# Designing a minibinder against ribosomal protein bL9

The target is the bacterial large ribosomal subunit protein bL9.

Target sequence: MDIVLTKDITPLGKKGDRKSVKNGYFRNFLAPRGLAVRLTPKLLDQINQQRQRIEKRRADMVEKAHEYKEQIEKITLTFERKTTSKDKLYAAITEKQIQEELEKKLKVEMDKEMVRLQVPIKTLGDHEAVIHLTESVSATVKIKVKAL

Starting binder: GEEYPEFEFNAEGELTVVPPGEPSEYGPGRIRVPFDEEDEEEYVKVSYNDIEQVKFLLDKAEEALEKDPNSLVLDIVIIQLNKLLEKLEAEQQ

Here is the predicted structure of the unmutated complex.
């Protein structure tokens, strides 16, 4: 039975290690103590597929970073939001919301935390966000916030 | 019968393992990993069946995975959360 350790267990291994153990050891010792989870063949295949998708996404970003930069800098992301009496938003527009809208426009899946705001977006009008595509390539996207 | 390990995110946003039978300290429900492939109905047990809450847990797990990309445990949790999300979204149709 293949398992992954959730804690360090001397001499078996360290947290995160994949191990092969007897079924009784997992069922009677590791699982009841929360020390391991089973790594089934179906689950391992799903993990490998998920990791390959992430690696392909990252490789595509590295390859096409300048191309995406050019596209992003031509885009304006528009948000419609409820406001208070002074053109302030009830809730700030988040970096996550900007990234989701950008991914939709570009039809590309991006890594988490690529969007950086220097100042939270809490008002109507024109704003900008910096998109860190790679360690060396960044783009600035224009943001327009309108009242509902 | 067989017991499943469960997971939850603590106040610092770290994934922790909850031994069977212990109460939750940190949030609205627990993430369960099936023992066998035949136990596909043993998805994430959440204290509430709210799509937005599952999406929140999924975000926390994905953020954690970016900080620890070799974590097989986080990979498993994300897969289970996505399965639960698909089930919940299908039920709302």
């Amino acid at each position: 039975m293949d398992i992954v350790l959730t804690k360090d267990i001397t001499p078996l291994g360290k947290k995160g290690d994949r191990k092969s153990v007897k079924n009784g050891y997992f069922r009677n010792f590791l699982a009841p103590r929360g020390l391991a989870v089973r790594l089934t063949p179906k689950l391992l295949d799903q993990i490998n597929q998920q990791r390959q998708r992430i690696e392909k996404r990252r490789a595509d970003m590295v390859e096409k970073a300048h191309e995406y930069k050019e596209q992003i800098e031509k885009i304006t992301l528009t948000f419609e939001r409820k406001t208070t009496s002074k053109d302030k938003l009830y809730a700030a527009i988040t970096e996550k919301q900007i990234q989701e809208e950008l991914e939709k426009k570009l039809k590309v899946e991006m890594d988490k935390e690529m969007v950086r705001l220097q100042v939270p977006i809490k008002t109507l009008g024109d704003h900008e966000a910096v998109i860190h595509l790679t360690e060396s390539v960044s783009a600035t996207v224009k943001i327009k916030v309108k009242a509902l | 019968g067989e017991e499943y390990p469960e997971f939850e995110f603590n106040a610092e946003g770290e994934l922790t393992v909850v031994p069977p039978g212990e109460p939750s300290e940190y949030g609205p429900g627990r993430i369960r990993v099936p023992f066998d492939e035949e136990d596909e109905e043993e998805y994430v047990k959440v204290s509430y069946n709210d799509i937005e809450q599952v999406k929140f847990l999924l975000d926390k797990a994905e953020e954690a995975l970016e900080k620890d990309p070799n974590s097989l445990v986080l990979d498993i949790v994300i897969i289970q959360l996505n399965k639960l999300l698909e089930k919940l979204e299908a039920e709302q149709q």

All structures here are computed models, so every effect on binding is a prediction, not a measurement.

## The acidic loop and helix 2

Problem: The binder's Asp36 forms a salt bridge with the target's Arg38, Glu37 touches Thr40 and Lys42, and Glu40 pairs with Lys42. What happens with p.Asp36Ala, p.Glu37Asp and p.Glu40Asp?

Solution: Predicted binding is essentially unchanged, so the start remains the working design. All three positions lose contact, but the pose shifts and the binder's Glu66 pairs with the target's Arg57, perhaps compensating.

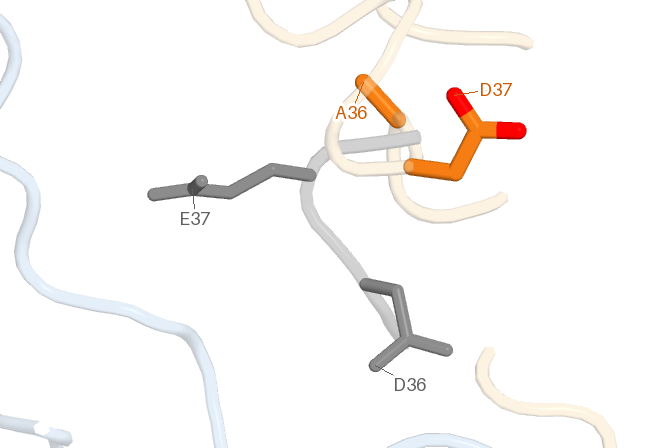
Mutations p.Glu37Asp and p.Asp36Ala, with the old binder overlaid on the new pose; close-ups show old side chains gray, new ones orange and target residues, when near enough, blue. These views use one predicted model apiece and draw its polar contacts as dashes; only those that persist from model to model count as bonds in the text.

Problem: Binder Leu72 rests on target Val4 and Ile47, Asp75 engages Ile47, Gln50 and Arg51, and Glu2 has no steady partner. How do p.Glu2Met, p.Leu72Ile and p.Asp75Asn fare?

Solution: The variant ranks lower, with no reliable pose. Asparagine cannot keep the salt bridge to target Arg51, and isoleucine branches nearer the backbone than leucine; either could matter.

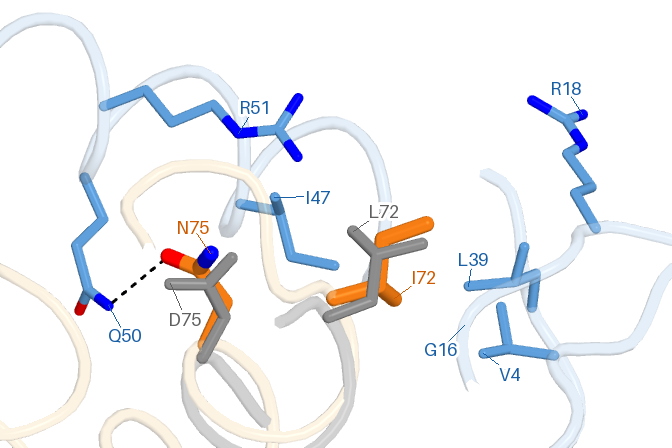
Mutations p.Leu72Ile and p.Asp75Asn near target Val4, Ile47, Gln50 and Arg51.

Problem: Binder Phe35 lies against target Phe26 and Ala31, its backbone hydrogen-bonded to Arg38, while Val73 grazes Val4, Leu5 and Thr6. What follows from p.Phe35Val and p.Val73Leu?

Solution: Predicted binding is improved, and this becomes the working design. Val35 makes only glancing contacts, but Leu73 settles against target Val4, Thr6, Lys15 and Gly16. Leucine's longer reach plausibly fills a gap, though neither mutation is tested alone.

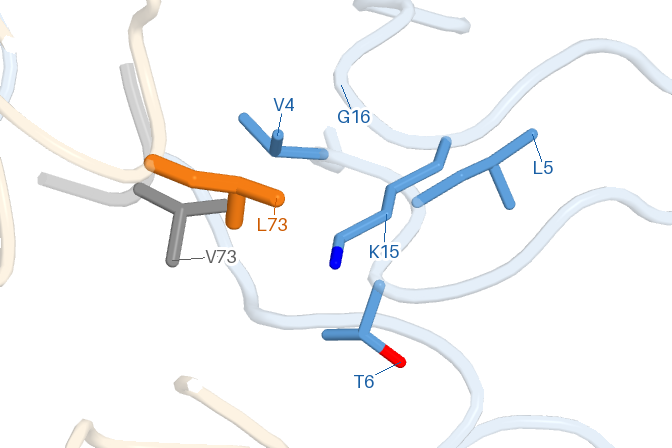
Mutation p.Val73Leu beside target Val4, Thr6, Lys15 and Gly16.

## Strand 1 and the helical face

Problem: Binder Phe7 now has no steady target contact, and Ile78 leans on target Gln50. What do p.Phe7Asp and p.Ile78Gln do?

Solution: Predicted binding is sharply reduced, and the placement becomes uncertain. Two hydrophobic side chains turn polar, which may disturb the binder's own packing as well as the interface.

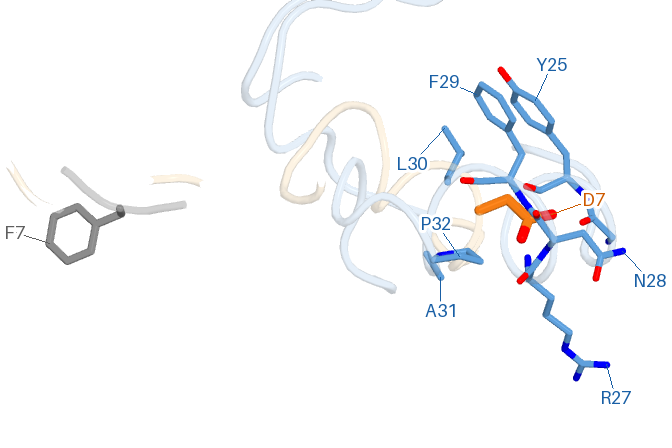
Mutation p.Phe7Asp, overlaid on the earlier pose, with target residues including Phe29 and Ala31.

Problem: Binder Phe9 covers target Thr6 and Val37, Asp59 pairs with Lys96 and Lys112, and Leu65 brushes Gln50 and Ile54. Where do p.Phe9Lys, p.Asp59Ser and p.Leu65Tyr lead?

Solution: This step ranks far lower and yields no dependable pose. A charge replaces a packed ring and an acid is removed, so tyrosine's own effect cannot be read.

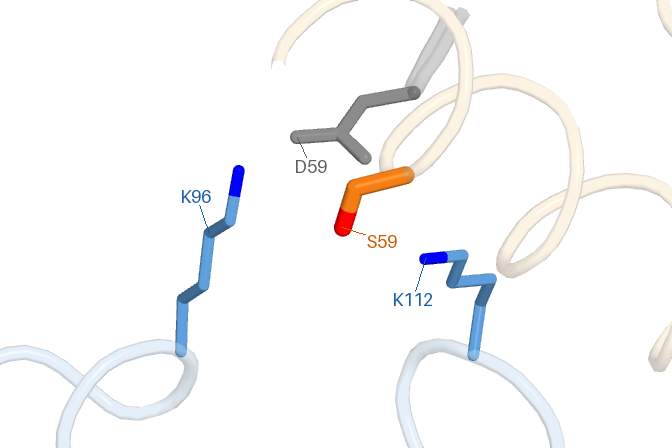
Mutation p.Asp59Ser, overlaid on the earlier pose, with target Lys96 and Lys112.

Problem: Binder Leu73 contacts target Val4, Thr6, Lys15 and Gly16, Asn82 skims Gln50, and Tyr43 has no steady partner. What about p.Tyr43Gln, p.Leu73Trp and p.Asn82Leu?

Solution: Predicted binding is greatly reduced. Leu82 meets target Gln50, but Trp73 keeps only Lys15 and Gly16, suggesting it is too bulky to sit where leucine does. The binder's Asp59 also loses both salt bridges, while Glu62 and Glu66 find target arginines.

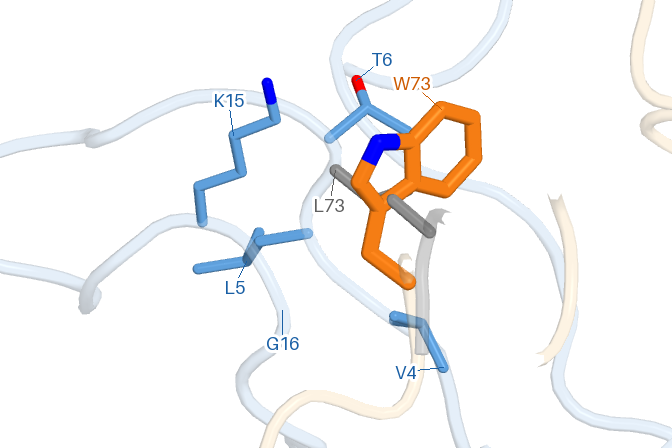
Mutation p.Leu73Trp beside target Val4, Thr6, Lys15 and Gly16.

Problem: Binder Phe9 sits on target Thr6 and Val37, Leu72 on Val4, Arg18 and Ile47, and Glu37 just reaches Arg38. How do p.Phe9Tyr, p.Glu37Gln and p.Leu72Tyr compare?

Solution: They rank much lower, without a trustworthy pose. Both tyrosines bring a hydroxyl to largely nonpolar contacts, and the ring at 72 may also crowd the site.

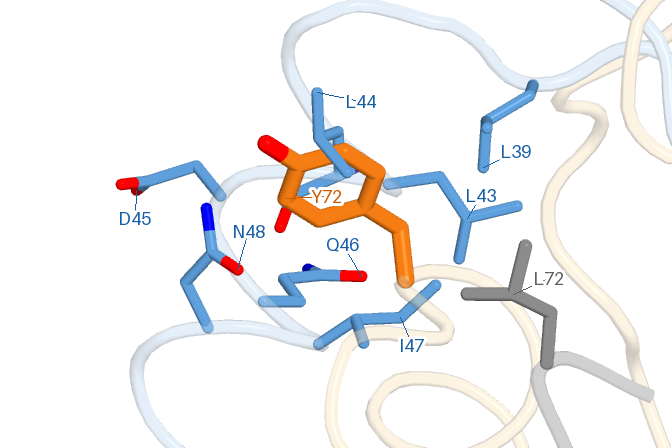
Mutation p.Leu72Tyr, overlaid on the earlier pose, with target Leu39, Leu43 and Ile47.

## Helix 1 and its charged neighbors

Problem: Binder Glu63 sits near the like-charged target Glu113, Glu66 touches Lys112 and bonds to its backbone close to Asp111, and Ile76 meets Leu43. What comes of p.Glu63Arg, p.Glu66Val and p.Ile76Phe?

Solution: Predicted binding is reduced. Arg63 pairs with target Glu113 and Phe76 adds Val37, but Val66 hardly reaches Lys112, and binder Asp59 loses its bridge to Lys96. The losses may outweigh the gains.

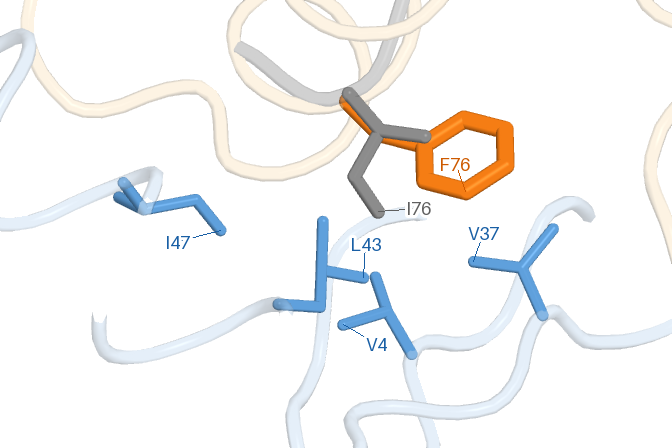
Mutation p.Ile76Phe among target Val4, Val37, Leu43 and Ile47.

Problem: Binder Glu62 pairs with target Lys112, Glu63 lies near Glu113, and Phe7 has no steady contact. What is the effect of p.Phe7Tyr, p.Glu62Asp and p.Glu63Asp?

Solution: The design ranks lower. The bridge to target Lys112 passes from position 62 to Asp63, still near Glu113, and binder Glu66 loses its hydrogen bond. Shorter acids may fit this mixed-charge patch less well.

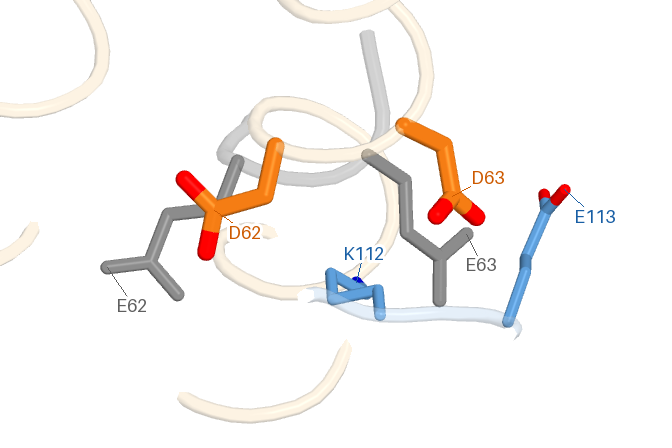
Mutations p.Glu62Asp and p.Glu63Asp with target Lys112 and Glu113.

Problem: Binder Glu62 bridges to target Lys112, Pro69 grazes Arg51, and Ile78 rests on Gln50. How do p.Glu62Tyr, p.Pro69Tyr and p.Ile78Thr perform?

Solution: Predicted binding is heavily reduced. Tyr62 trades the salt bridge for packing on target Ile54, Thr78 keeps Gln50, and Tyr69 finds no partner. Binder Asn70 loses its backbone bond to Arg51, perhaps because the loop needs proline's rigidity.

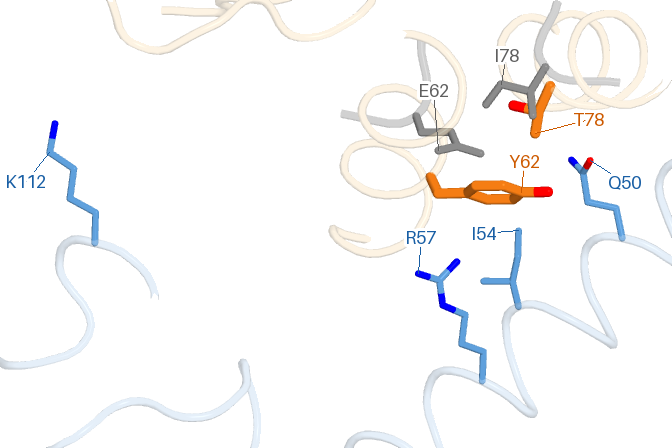
Mutations p.Glu62Tyr and p.Ile78Thr with target Gln50, Ile54, Arg57 and Lys112.

Problem: Binder Asp59 pairs with target Lys96 and Lys112, Asp75 engages Ile47, Gln50 and Arg51, and Phe7 lacks a partner. What results from p.Phe7Gln, p.Asp59Gln and p.Asp75Trp?

Solution: The variant ranks far lower. The pose shifts, Gln59 loses contact, and Trp75 spreads over target Ile47, Gln50, Arg51 and Ile54. Broader packing probably cannot repay the lost charge pairs.

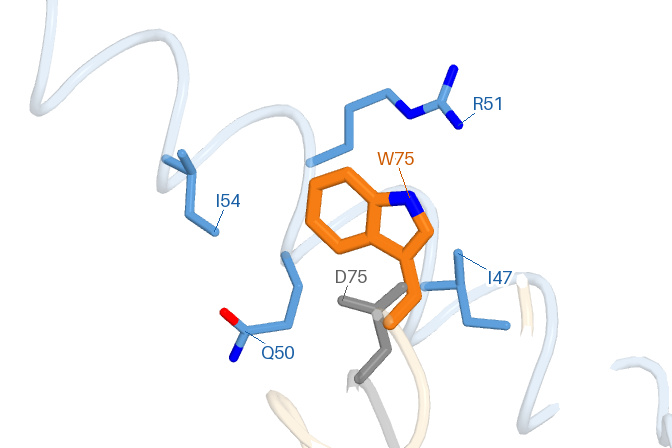
Mutation p.Asp75Trp against target Ile47, Gln50, Arg51 and Ile54.

## The strands, loops and flanking helices

Problem: Binder Phe9 packs against target Thr6 and Val37, Val35 skims Phe26, Ala36 and Arg38, and Tyr43 has no steady contact. What do p.Phe9Asp, p.Val35Tyr and p.Tyr43Gln bring?

Solution: Predicted binding is strongly reduced, and no pose is convincing. Every variant replacing Phe9 ends this way, which suggests the ring matters, although other mutations always accompany it.

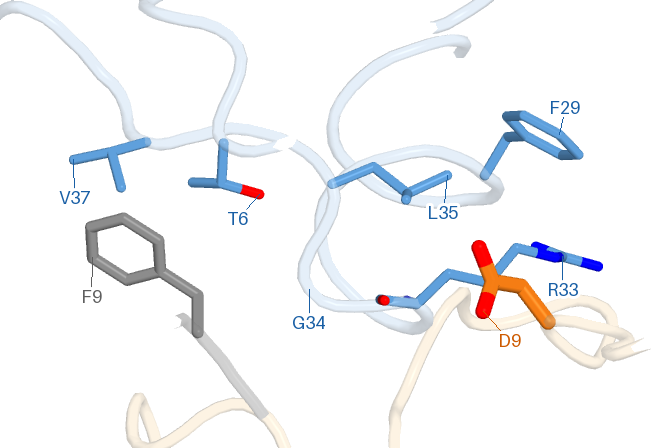
Mutation p.Phe9Asp, overlaid on the earlier pose, near target Thr6 and Val37.

Problem: Binder Pro5 has no steady partner, Asp59 pairs with target Lys96 and Lys112, and Leu65 brushes Gln50 and Ile54. How do p.Pro5Val, p.Asp59Glu and p.Leu65Trp turn out?

Solution: This step ranks higher and becomes the working design. Val5 contacts target Thr6 and Gly34, Trp65 lies on Ile54, and binder Val35 gains a backbone-to-backbone hydrogen bond with target Arg38. Glu59 only grazes Lys96, so those salt bridges appear dispensable here, perhaps offset by the new packing.

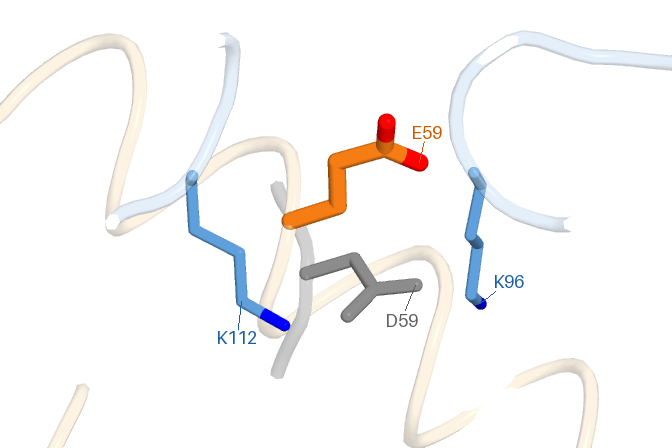
Mutation p.Asp59Glu with target Lys96 and Lys112.

Problem: Binder Val35 touches target Ala31 and bonds to Arg38's backbone, while Glu2 has no steady contact. What happens with p.Glu2Pro and p.Val35Lys?

Solution: The ranking is about level, and the working design stays. Lys35 keeps both contacts and adds a hydrogen bond to target Ala31's backbone. A main-chain bond plausibly tolerates this change of side chain.

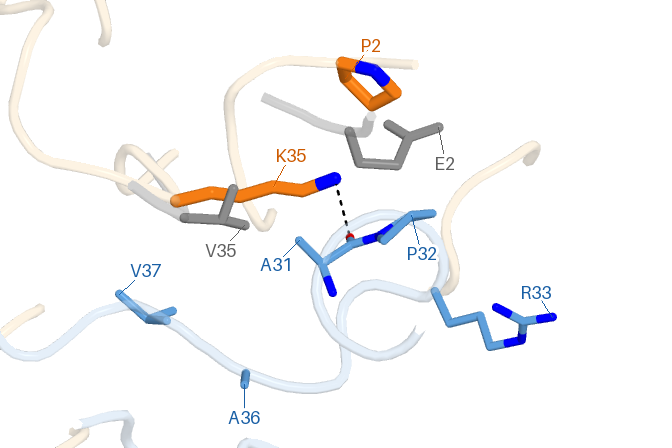
Mutations p.Val35Lys and p.Glu2Pro near target Ala31, Pro32 and Val37.

Problem: Binder Val17 touches target Thr6 and Lys7, Glu63 neighbors Glu113, and Ile79 rests on Gln46 and Ile47. What do p.Val17Gln, p.Glu63Lys and p.Ile79His do?

Solution: Predicted binding is about unchanged, so none is kept. Gln17 hydrogen-bonds to target Thr6 and Gly34, Lys63 pairs with Glu113, and His79 contacts Leu43, Gln46 and Gln50. The new polar bonds may merely repay the cost of shedding water.

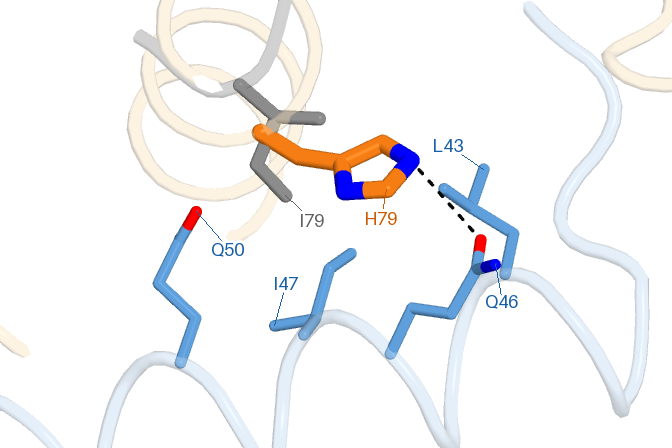
Mutation p.Ile79His beside target Leu43, Gln46, Ile47 and Gln50.

Problem: Binder Leu15 hydrogen-bonds through its backbone to target Lys15, and Val33 has no steady target contact. How do p.Leu15Val and p.Val33Ala fare?

Solution: They rank much lower. The pose shifts, the bond to Lys15 disappears, and binder Val5 and Val35 lose contacts too. The smaller side chains may loosen the strands that position these residues.

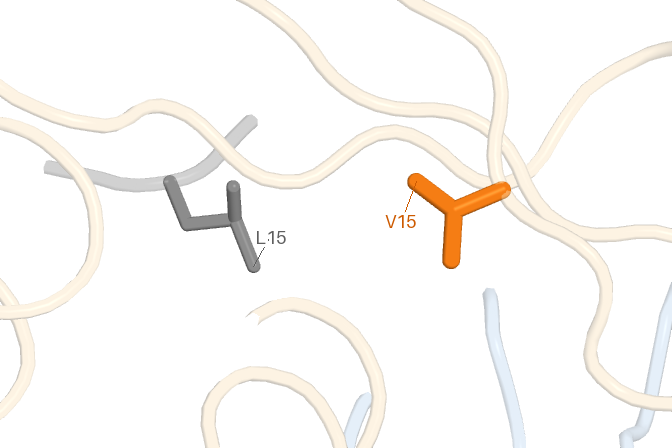
Mutation p.Leu15Val, with the old binder overlaid on the new pose.

Problem: Binder Val46 has no steady partner, Glu63 sits near target Glu113, and Ile79 meets Gln46 and Ile47. What follows from p.Val46Asp, p.Glu63Lys and p.Ile79His?

Solution: Predicted binding is improved, giving a new working design. Lys63 pairs with target Glu135, and His79 packs against Leu43 and Gln46 while its backbone bonds to Gln50. These two mutations gave no gain alongside p.Val17Gln, so keeping Val17 or adding Asp46 presumably matters. Asp46 has no steady target contact, leaving the difference unexplained.

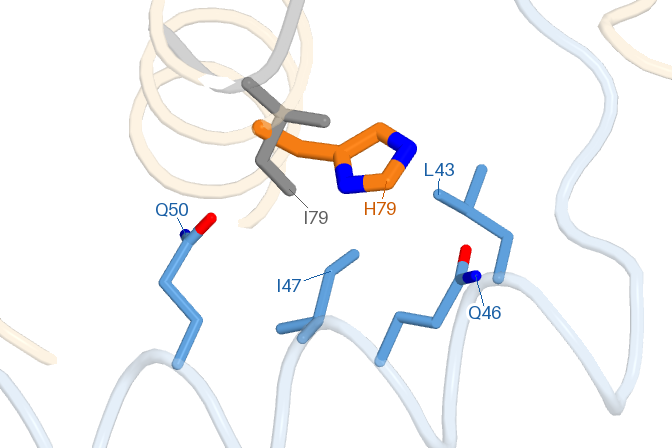
Mutation p.Ile79His with target Leu43, Gln46, Ile47 and Gln50.

Problem: Binder Leu15 bonds through its backbone to target Lys15, which Thr16 just reaches. What about p.Leu15His and p.Thr16Ile?

Solution: Predicted binding is greatly reduced, with no reliable placement. Both variants replacing Leu15 rank far lower, hinting that its side chain holds the strand in position.

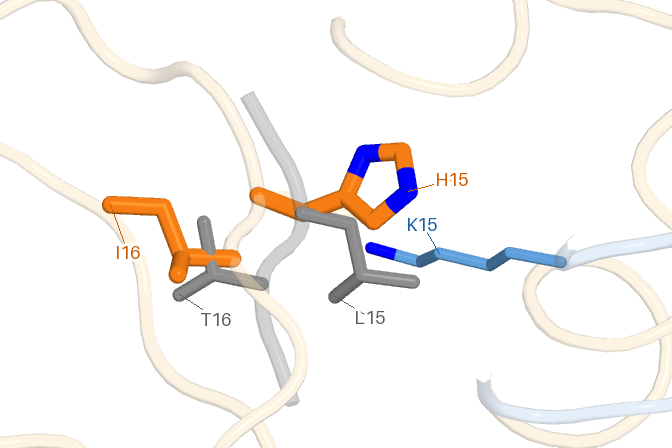
Mutations p.Leu15His and p.Thr16Ile, overlaid on the earlier pose, beside target Lys15.

## The whole interface

The best design carries p.Pro5Val, p.Phe35Val, p.Val46Asp, p.Asp59Glu, p.Glu63Lys, p.Leu65Trp, p.Val73Leu and p.Ile79His. It ranks far higher than the start, and its interface is predicted with confidence.

Final binder: GEEYVEFEFNAEGELTVVPPGEPSEYGPGRIRVPVDEEDEEEYVKDSYNDIEQVKFLLEKAEKAWEKDPNSLLLDIVIHQLNKLLEKLEAEQQ

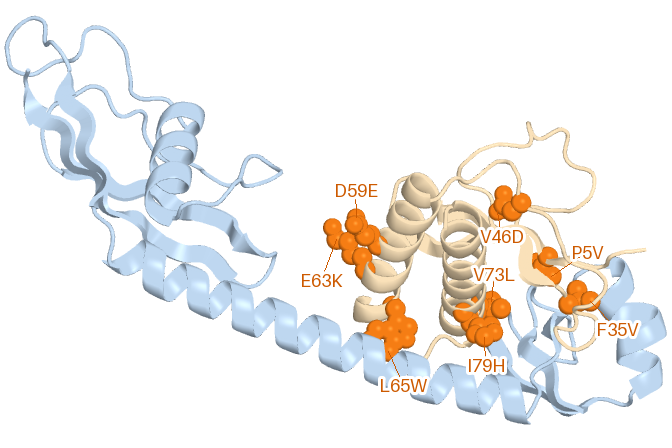
The final complex, with the target pale blue, the binder pale orange and side chains that differ from the start as orange spheres.

The predictions favor medium-sized hydrophobic side chains against the target's strands: binder Leu72, Leu73 and Ile76 around target Val4, and Val5 and Val17 on Thr6. Along the target's helix, they favor binder Trp65 and Ile78 on Ile54, with His79 on Leu43 and Gln46.

Charges complement this packing. Binder Asp75, Glu62 and Glu66 pair with target Arg51, Arg57 and Arg58 respectively, the acids at 36, 38 and 39 meet Arg27 and Arg38, and Lys63 meets Glu135. Backbone bonds from binder positions 15 and 35 tie down target Lys15 and Arg38.

Since mutations always come in groups, the cautions are inferences. The predictions disfavor replacing binder Phe7, Phe9 or Leu15, putting large rings at 72 or 73, making 78 polar, and removing the charge at 75. An added contact or salt bridge does not by itself ensure a higher rank.